Fitting a minibinder to a winged helix-turn-helix regulator

A phenylalanine near the start of the target chain sat in a ring of binder side chains, with a run of lysine and arginine just beyond it. The target was a winged helix-turn-helix transcriptional regulator from Cetobacterium, possibly one domain of it, and the binder was a helical protein of 84 residues. All the complexes described here were computer models, so structures and outcomes alike were predicted rather than measured.

Target sequence: MIEVRYPFEMTFKIFKRKWSVLIIWELNQKKMRLSELGRILEGCNEKVLIETLDSLIEYDIVKKRCNNGYPKYVEYSLTTLGKMIVPILKEADDFGKKYIENLVSDL

Starting binder: MSLDDFKLEIALEAVALADSDEGYERFMDRAEERFREFLEESGGSGSEEGERDARAFVLFALYLSMVFARGDREVKEVFLRAAQ

A model of the two together, with the target as the first chain:
């Protein structure tokens, strides 16, 4: 049996959690601590944020840096693969805006 | 059903479902199912038009993800109006 693999198939897995796209978008700006992400992502409670970050880490989109020194802190940032997703998100934003413009013009 | 009609259907489903994390996840599962249907209908790998449609579908699903994660009420209202 030959399995056909499509490069966009992983997109649905990566973005299945609601906040994944915004986390990727924000981490493209700079690396961030959990508290910074929590403040920016209004409505995303801490448990959901951690679960979503863990999912993105599992897919190698986000990386977690733990400083074992003093003071301790944890930062999140995009991996190389995560940075490669950002142009796709920008393209999606442009595509959707054009779709909305056409839809409004037909109303 | 045309691709544009399908996009509106998916957008209205997202409006109805994306109020909760579980509803959003069901929307994404449905979007993935429909994506696979487009790929199978196009022969998977041989059609330039089929791959273009698959890309457009993924881009649109990602756009909806951003709209609903941000709570963009204006865009949601456009979809609701277009359905009337």
């Amino acid at each position: 049996m030959i399995e056909v693999r499509y490069p966009f198939e992983m997109t649905f897995k990566i973005f299945k959690r609601k906040w994944s796209v915004l986390i990727i978008w924000e981490l493209n700006q700079k690396k961030m601590r959990l508290s910074e992400l929590g403040r920016i992502l209004e409505g995303c409670n801490e448990k959901v944020l951690i679960e979503t970050l863990d999912s993105l880490i599992e897919y190698d989109i986000v990386k977690k840096r733990c400083n074992n020194g003093y003071p301790k802190y944890v930062e999140y940032s995009l991996t190389t693969l995560g940075k490669m997703i950002v142009p796709i998100l920008k393209e999606a934003d442009d595509f959707g805006k054009k779709y909305i413009e056409n839809l409004v013009s037909d109303l | 059903m045309s691709l544009d009609d399908f996009k509106l259907e998916i957008a209205l489903e997202a409006v109805a479902l994306a109020d909760s994390d579980e509803g959003y996840e069901r929307f994404m599962d449905r979007a993935e199912e429909r994506f696979r249907e487009f790929l199978e209908e196009s022969g998977g790998s041989g059609s330039e038009e089929g791959e273009r449609d698959a890309r457009a579908f993924v881009l649109f699903a990602l756009y909806l993800s951003m709209v609903f994660a941000r709570g963009d009420r204006e865009v949601k209202e456009v979809f609701l109006r277009a359905a009337q």

That phenylalanine was target F12, between binder helices 2 and 3, while binder helix 4 lay against target I100 and L103. Each variant was built from, and compared with, the best design so far, called the parent sequence. Mutations always refer to the binder.

The variant A31V/L59Y/Y63I sharply decreased predicted affinity. In the parent sequence, A31 had touched target F12, L59 had rested on target E91, A92 and F95, and Y63 on target A92, D93, G96 and I100. The variant could not be placed reliably on the target, and no single mutation could be blamed.

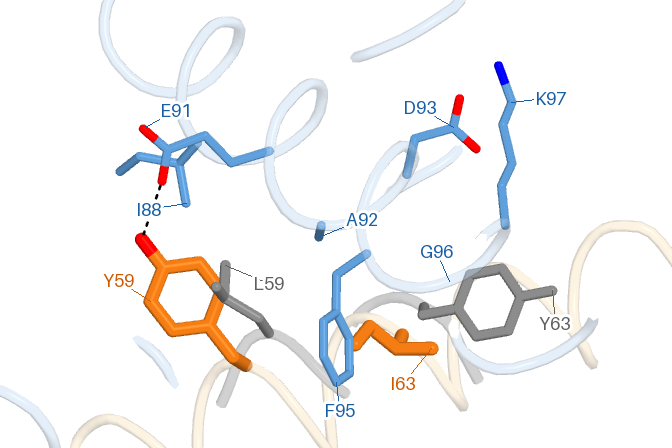
Binder Y63I and L59Y near target A92, F95 and G96, with old side chains in gray, new ones in orange and target residues in blue. Dashes in these pictures mark polar contacts in a single prediction; the description keeps to bonds found in a majority of the models.

Y24F, in helix 2, was predicted to be helpful. Removing the hydroxyl cost a hydrogen bond to the backbone of target F15, but the ring still lay against target K16, R17 and K18, whose long carbon stems can suit a nonpolar partner. Binder D21 gained a hydrogen bond to target W19, while binder A31 and F35 eased off target F12. The benefit may have come from this resettling, and Y24F joined the parent sequence.

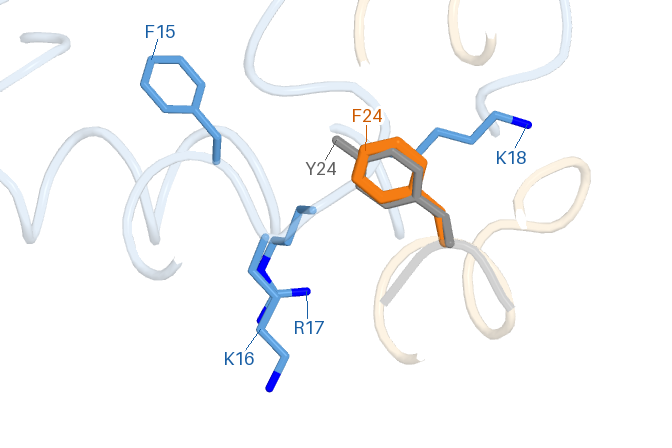
Binder Y24F beside target F15, K16, R17 and K18.

Predicted affinity decreased with A31P. Alanine had only grazed target F12, and proline made no lasting contact. Lacking a backbone NH, proline may have distorted helix 2, which would fit the loss of binder D21's hydrogen bond to target W19.

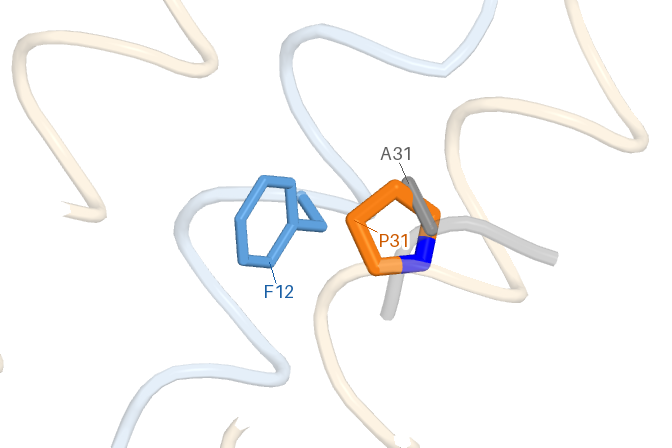
Binder A31P near target F12.

Together, R36K/G44T/V75A increased predicted affinity. In helix 2, K36 kept the arginine's contact with target Y6 and salt bridge to target E9, and added packing against target F8 and E9. Loop position 44 stayed clear of the target, and A75 in helix 4 retained only a trace of valine's contact with target I100. The credit could not be divided, and all three were carried forward.

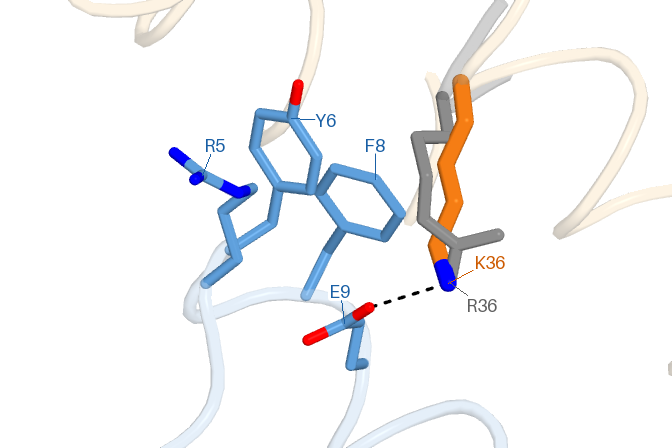
Binder R36K with target Y6, F8 and E9.

S65Q, in helix 3, was predicted to be harmful. Serine had simply rested on target V21, whereas glutamine also reached target K18 and hydrogen-bonded to the backbone of target F15, R17, S20 and V21. Binder M28, however, lost target F15. Burying a longer polar side chain may have cost more than its new bonds repaid.

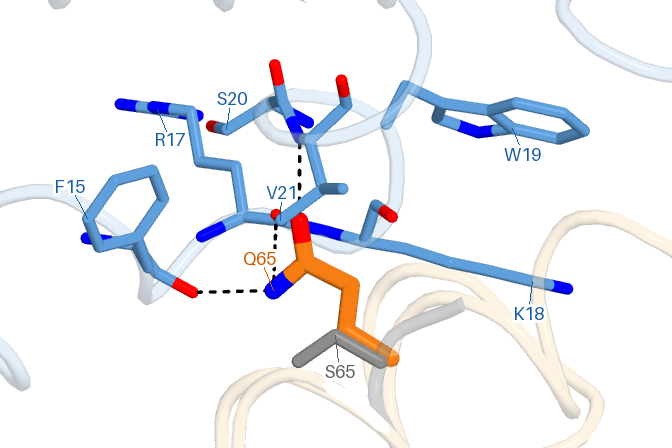
Binder S65Q among target F15, R17, K18, S20 and V21.

S20E brought a large decrease in predicted affinity. This loop serine had brushed target K18, and glutamate found no stable partner despite the positive charge nearby. Binder D19 and D21 lost their hydrogen bonds to target K18 and W19, suggesting that serine had helped shape the turn into helix 2.

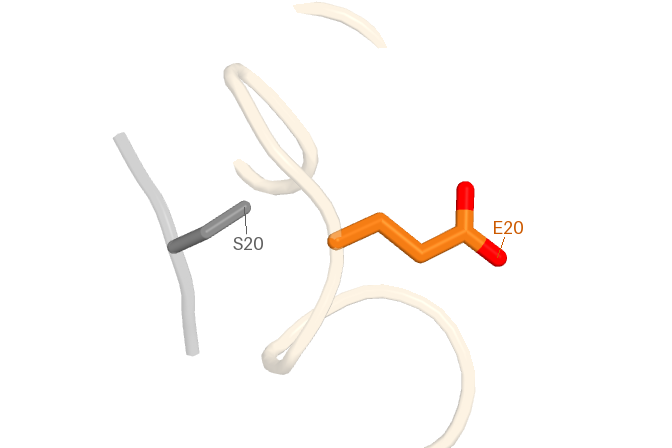
Binder S20E, with the old binder laid onto the new pose and no target residue close enough to draw.

The combination M28E/E32N/A69V was predicted to be very harmful. M28 had covered target F12, F15 and K16, E32 had lain against target E9 and F12, and A69 against target W19 and L22. No dependable binding mode emerged. A charge against aromatic rings was one plausible problem, though the mutations were not separated.

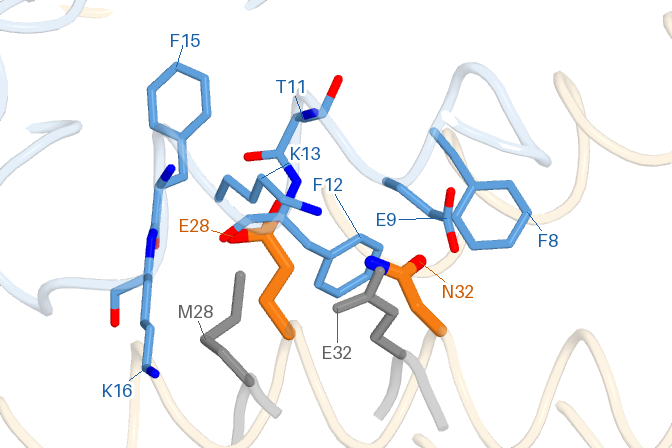
Binder M28E and E32N near target E9, F12, F15 and K16, with the variant laid onto the earlier design's pose.

L62M, in helix 3, decreased predicted affinity. Methionine kept leucine's contacts with target F15 and L89 and added target I88, so the contacts did not explain the result. Perhaps the branched, less flexible leucine fitted this hydrophobic patch better.

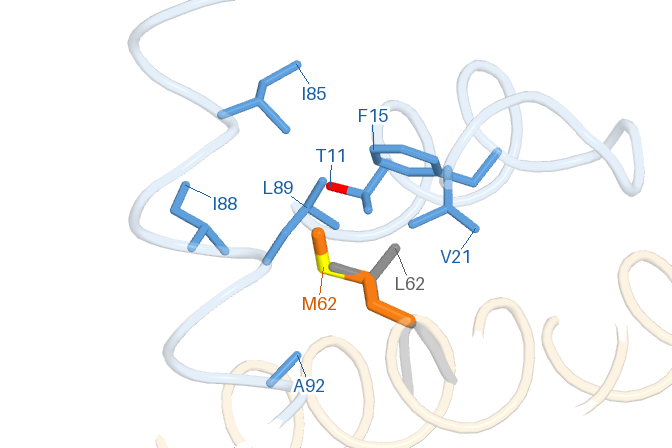
Binder L62M among target F15, I88 and L89.

Near the end of helix 4, A82L was predicted to be harmful. Alanine had touched target L103, and leucine extended to target L107 as well. Binder F79 lost its own contact with L103, so the added bulk may have interfered with existing packing.

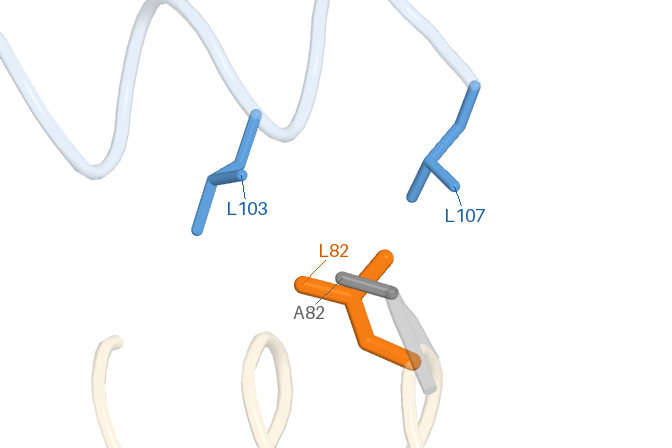
Binder A82L beside target L103 and L107.

Predicted affinity fell steeply with V58R, in helix 3. Valine had nestled against target F8 and T11. Arginine stayed on F8 and hydrogen-bonded to its backbone but gave up T11, while binder K36 lost its packing on target F8 and E9. A long, charged side chain probably fitted poorly in this largely nonpolar spot.

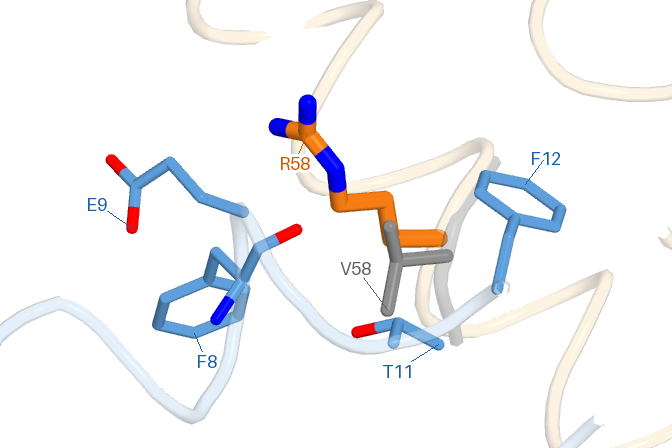
Binder V58R near target F8, E9 and T11.

A82F decreased predicted affinity. Like leucine, phenylalanine added target L107 to alanine's contact with target L103, but this time binder F79 kept its packing. Displacing F79 therefore could not explain both results, and the contacts offered no clear alternative.

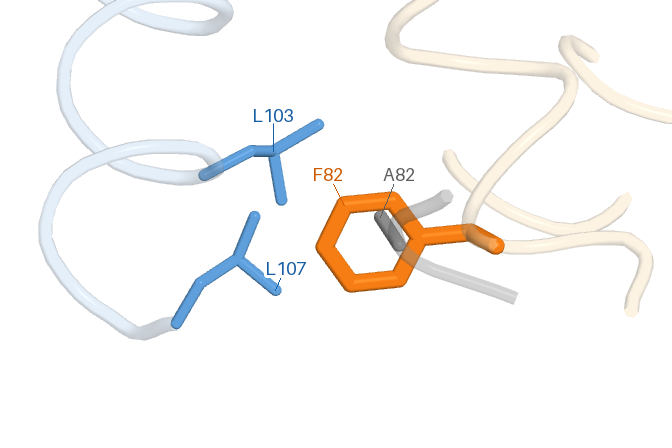
Binder A82F beside target L103 and L107.

A69R, late in helix 3, was predicted to be strongly harmful. Alanine had sat against target W19 and L22, and with arginine the complex could not be modeled convincingly. The space may have been too tight, and the positive charge of nearby target K18 may have added repulsion.

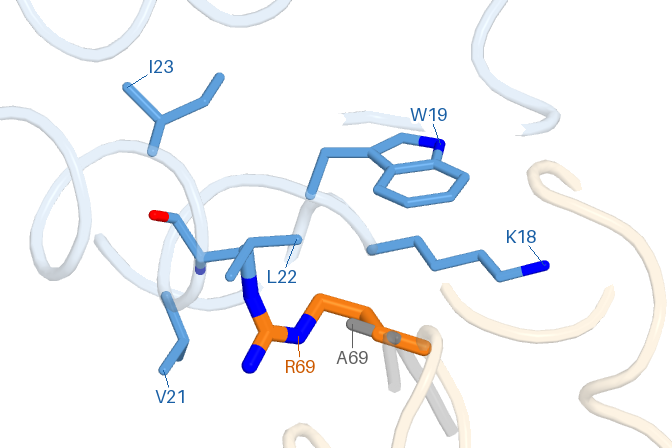
Binder A69R near target K18, W19 and L22.

On its own, A31V caused a large drop in predicted affinity. Valine packed against target F12 more fully than alanine had, but binder M28 came away from target F15. Both valine and proline form helices less readily than alanine, so this position may have mattered more for the shape of helix 2 than for contact.

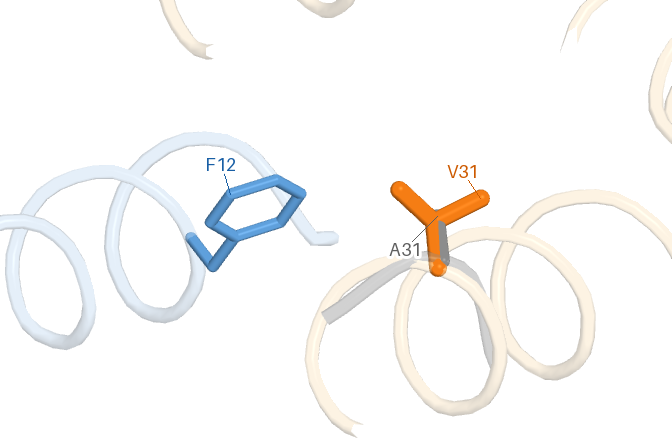
Binder A31V near target F12.

D4E/L59F/F79Y greatly decreased predicted affinity. In helix 1, D4 had made a backbone hydrogen bond with target Y99. L59 had lain on target E91 and A92, and F79 on target Y99, I100 and L103. The variant had no trustworthy placement. This echoed the earlier variant with an aromatic at position 59, although neither isolated that change.

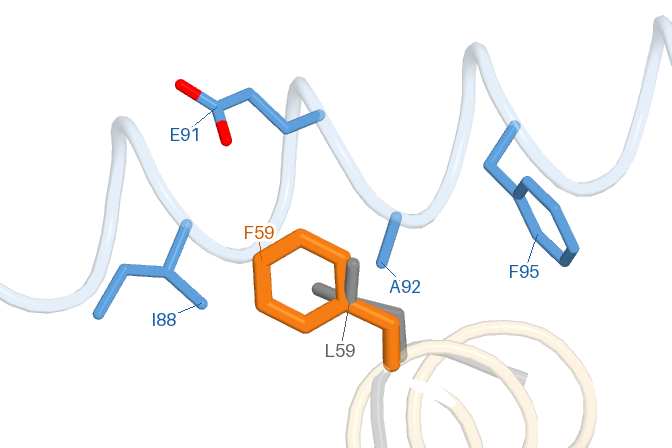
Binder L59F near target E91, A92 and F95.

L8H/E32K/M66F was predicted to be harmless, leaving affinity about the same. In helix 1, H8 hydrogen-bonded to target Y99, as leucine's backbone had, and added target L103. K32 stayed on target E9 and F12 and removed the like-charge pairing with E9. In helix 3, F66 traded methionine's contact with target A92 for target L22 and L89. With no net gain, the parent sequence was retained.

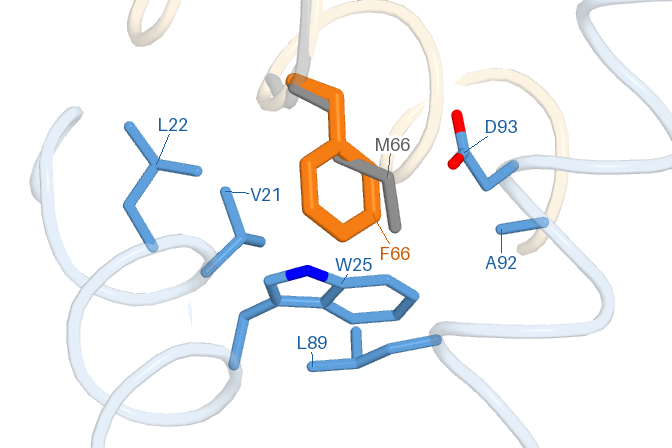
Binder M66F among target V21, L22, W25 and L89.

Trimming helix 2 with M28A was predicted to be harmful. Methionine had spanned target F12, F15 and K16, whereas alanine reached only K16. The likely cost was the lost hydrophobic cover over those aromatic rings.

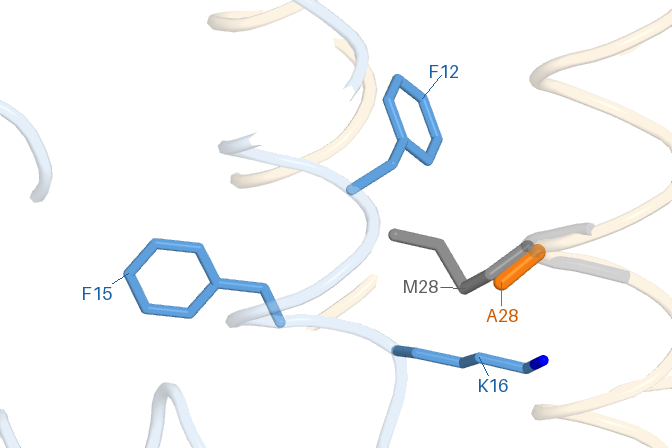
Binder M28A with target F12, F15 and K16.

With A82G, predicted affinity decreased markedly. Glycine lost alanine's contact with target L103 and only skimmed target L107, and its flexibility may have loosened helix 4. Alanine had thus fared better than both smaller and larger replacements.

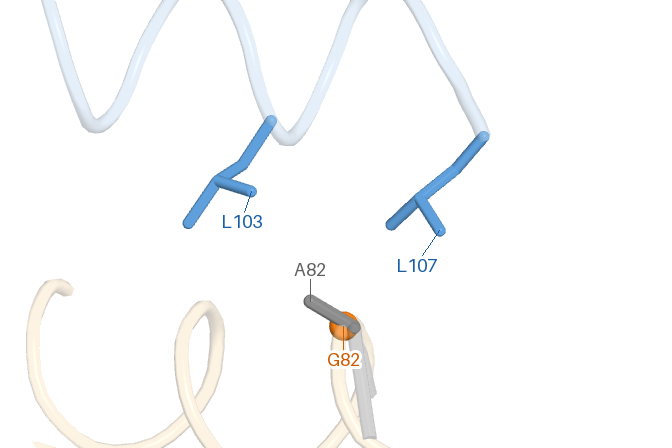
Binder A82G beside target L103 and L107.

M66F alone increased predicted affinity. The ring kept methionine's contacts with target V21, W25 and D93 and exchanged A92 for L22 and L89, probably filling this hydrophobic hollow more completely. Binder L62 took up target A92, binder A69 reached target K18, and binder D21 formed a salt bridge with K18. The same contacts had appeared in L8H/E32K/M66F, suggesting that one or both companion mutations had canceled the benefit. M66F was kept.

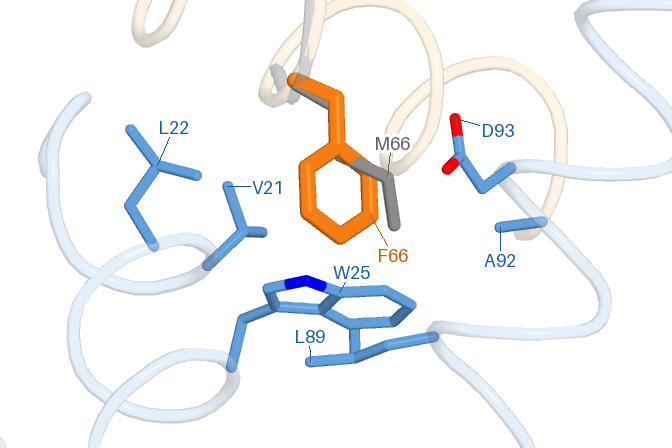
Binder M66F with target V21, L22, W25, L89 and D93.

The best design overall carried Y24F/R36K/G44T/M66F/V75A. Its interface was modeled with confidence, and its predicted affinity was far above that of the starting binder.

Final binder: MSLDDFKLEIALEAVALADSDEGFERFMDRAEERFKEFLEESGTSGSEEGERDARAFVLFALYLSFVFARGDREAKEVFLRAAQ

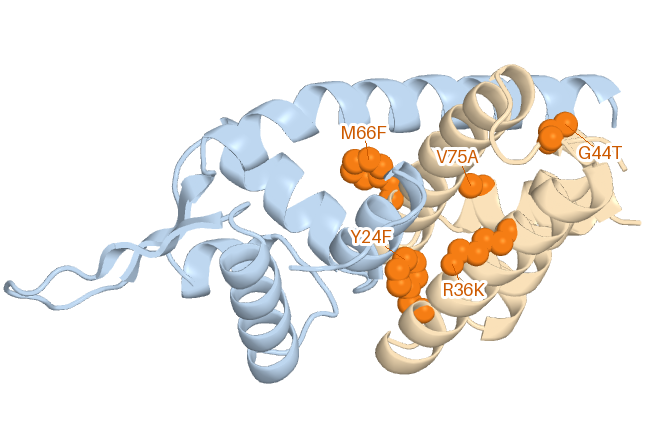
The whole final complex, with the target in pale blue, the binder in pale orange and side chains that differ from the start as orange spheres.

For this target, the predictions favored a hydrophobic center with side chains of well-matched size. That meant binder V58 on target F8 and T11, binder M28 over target F12 and F15, binder L62 between target F15 and L89, and an aromatic ring at binder 66 against target V21, L22, W25 and L89. Binder L59, Y63 and F79 extended the surface across target A92, G96, I100 and L103, though they were never changed singly.

At the edges, the models favored phenylalanine at binder 24 against target K16 to K18, and serine at binder 20. The best design also paired opposite charges there, with binder D21, E25, D29 and K36 meeting target K18, R17, K16 and E9, respectively.

The predictions also favored keeping binder positions 31, 65, 69 and 82 small, with serine at 65 and alanine at the others. They argued against arginine at 58 or 69, glutamate at 20, proline or valine at 31 and glycine at 82, and against enlarging a side chain merely to reach more of the target.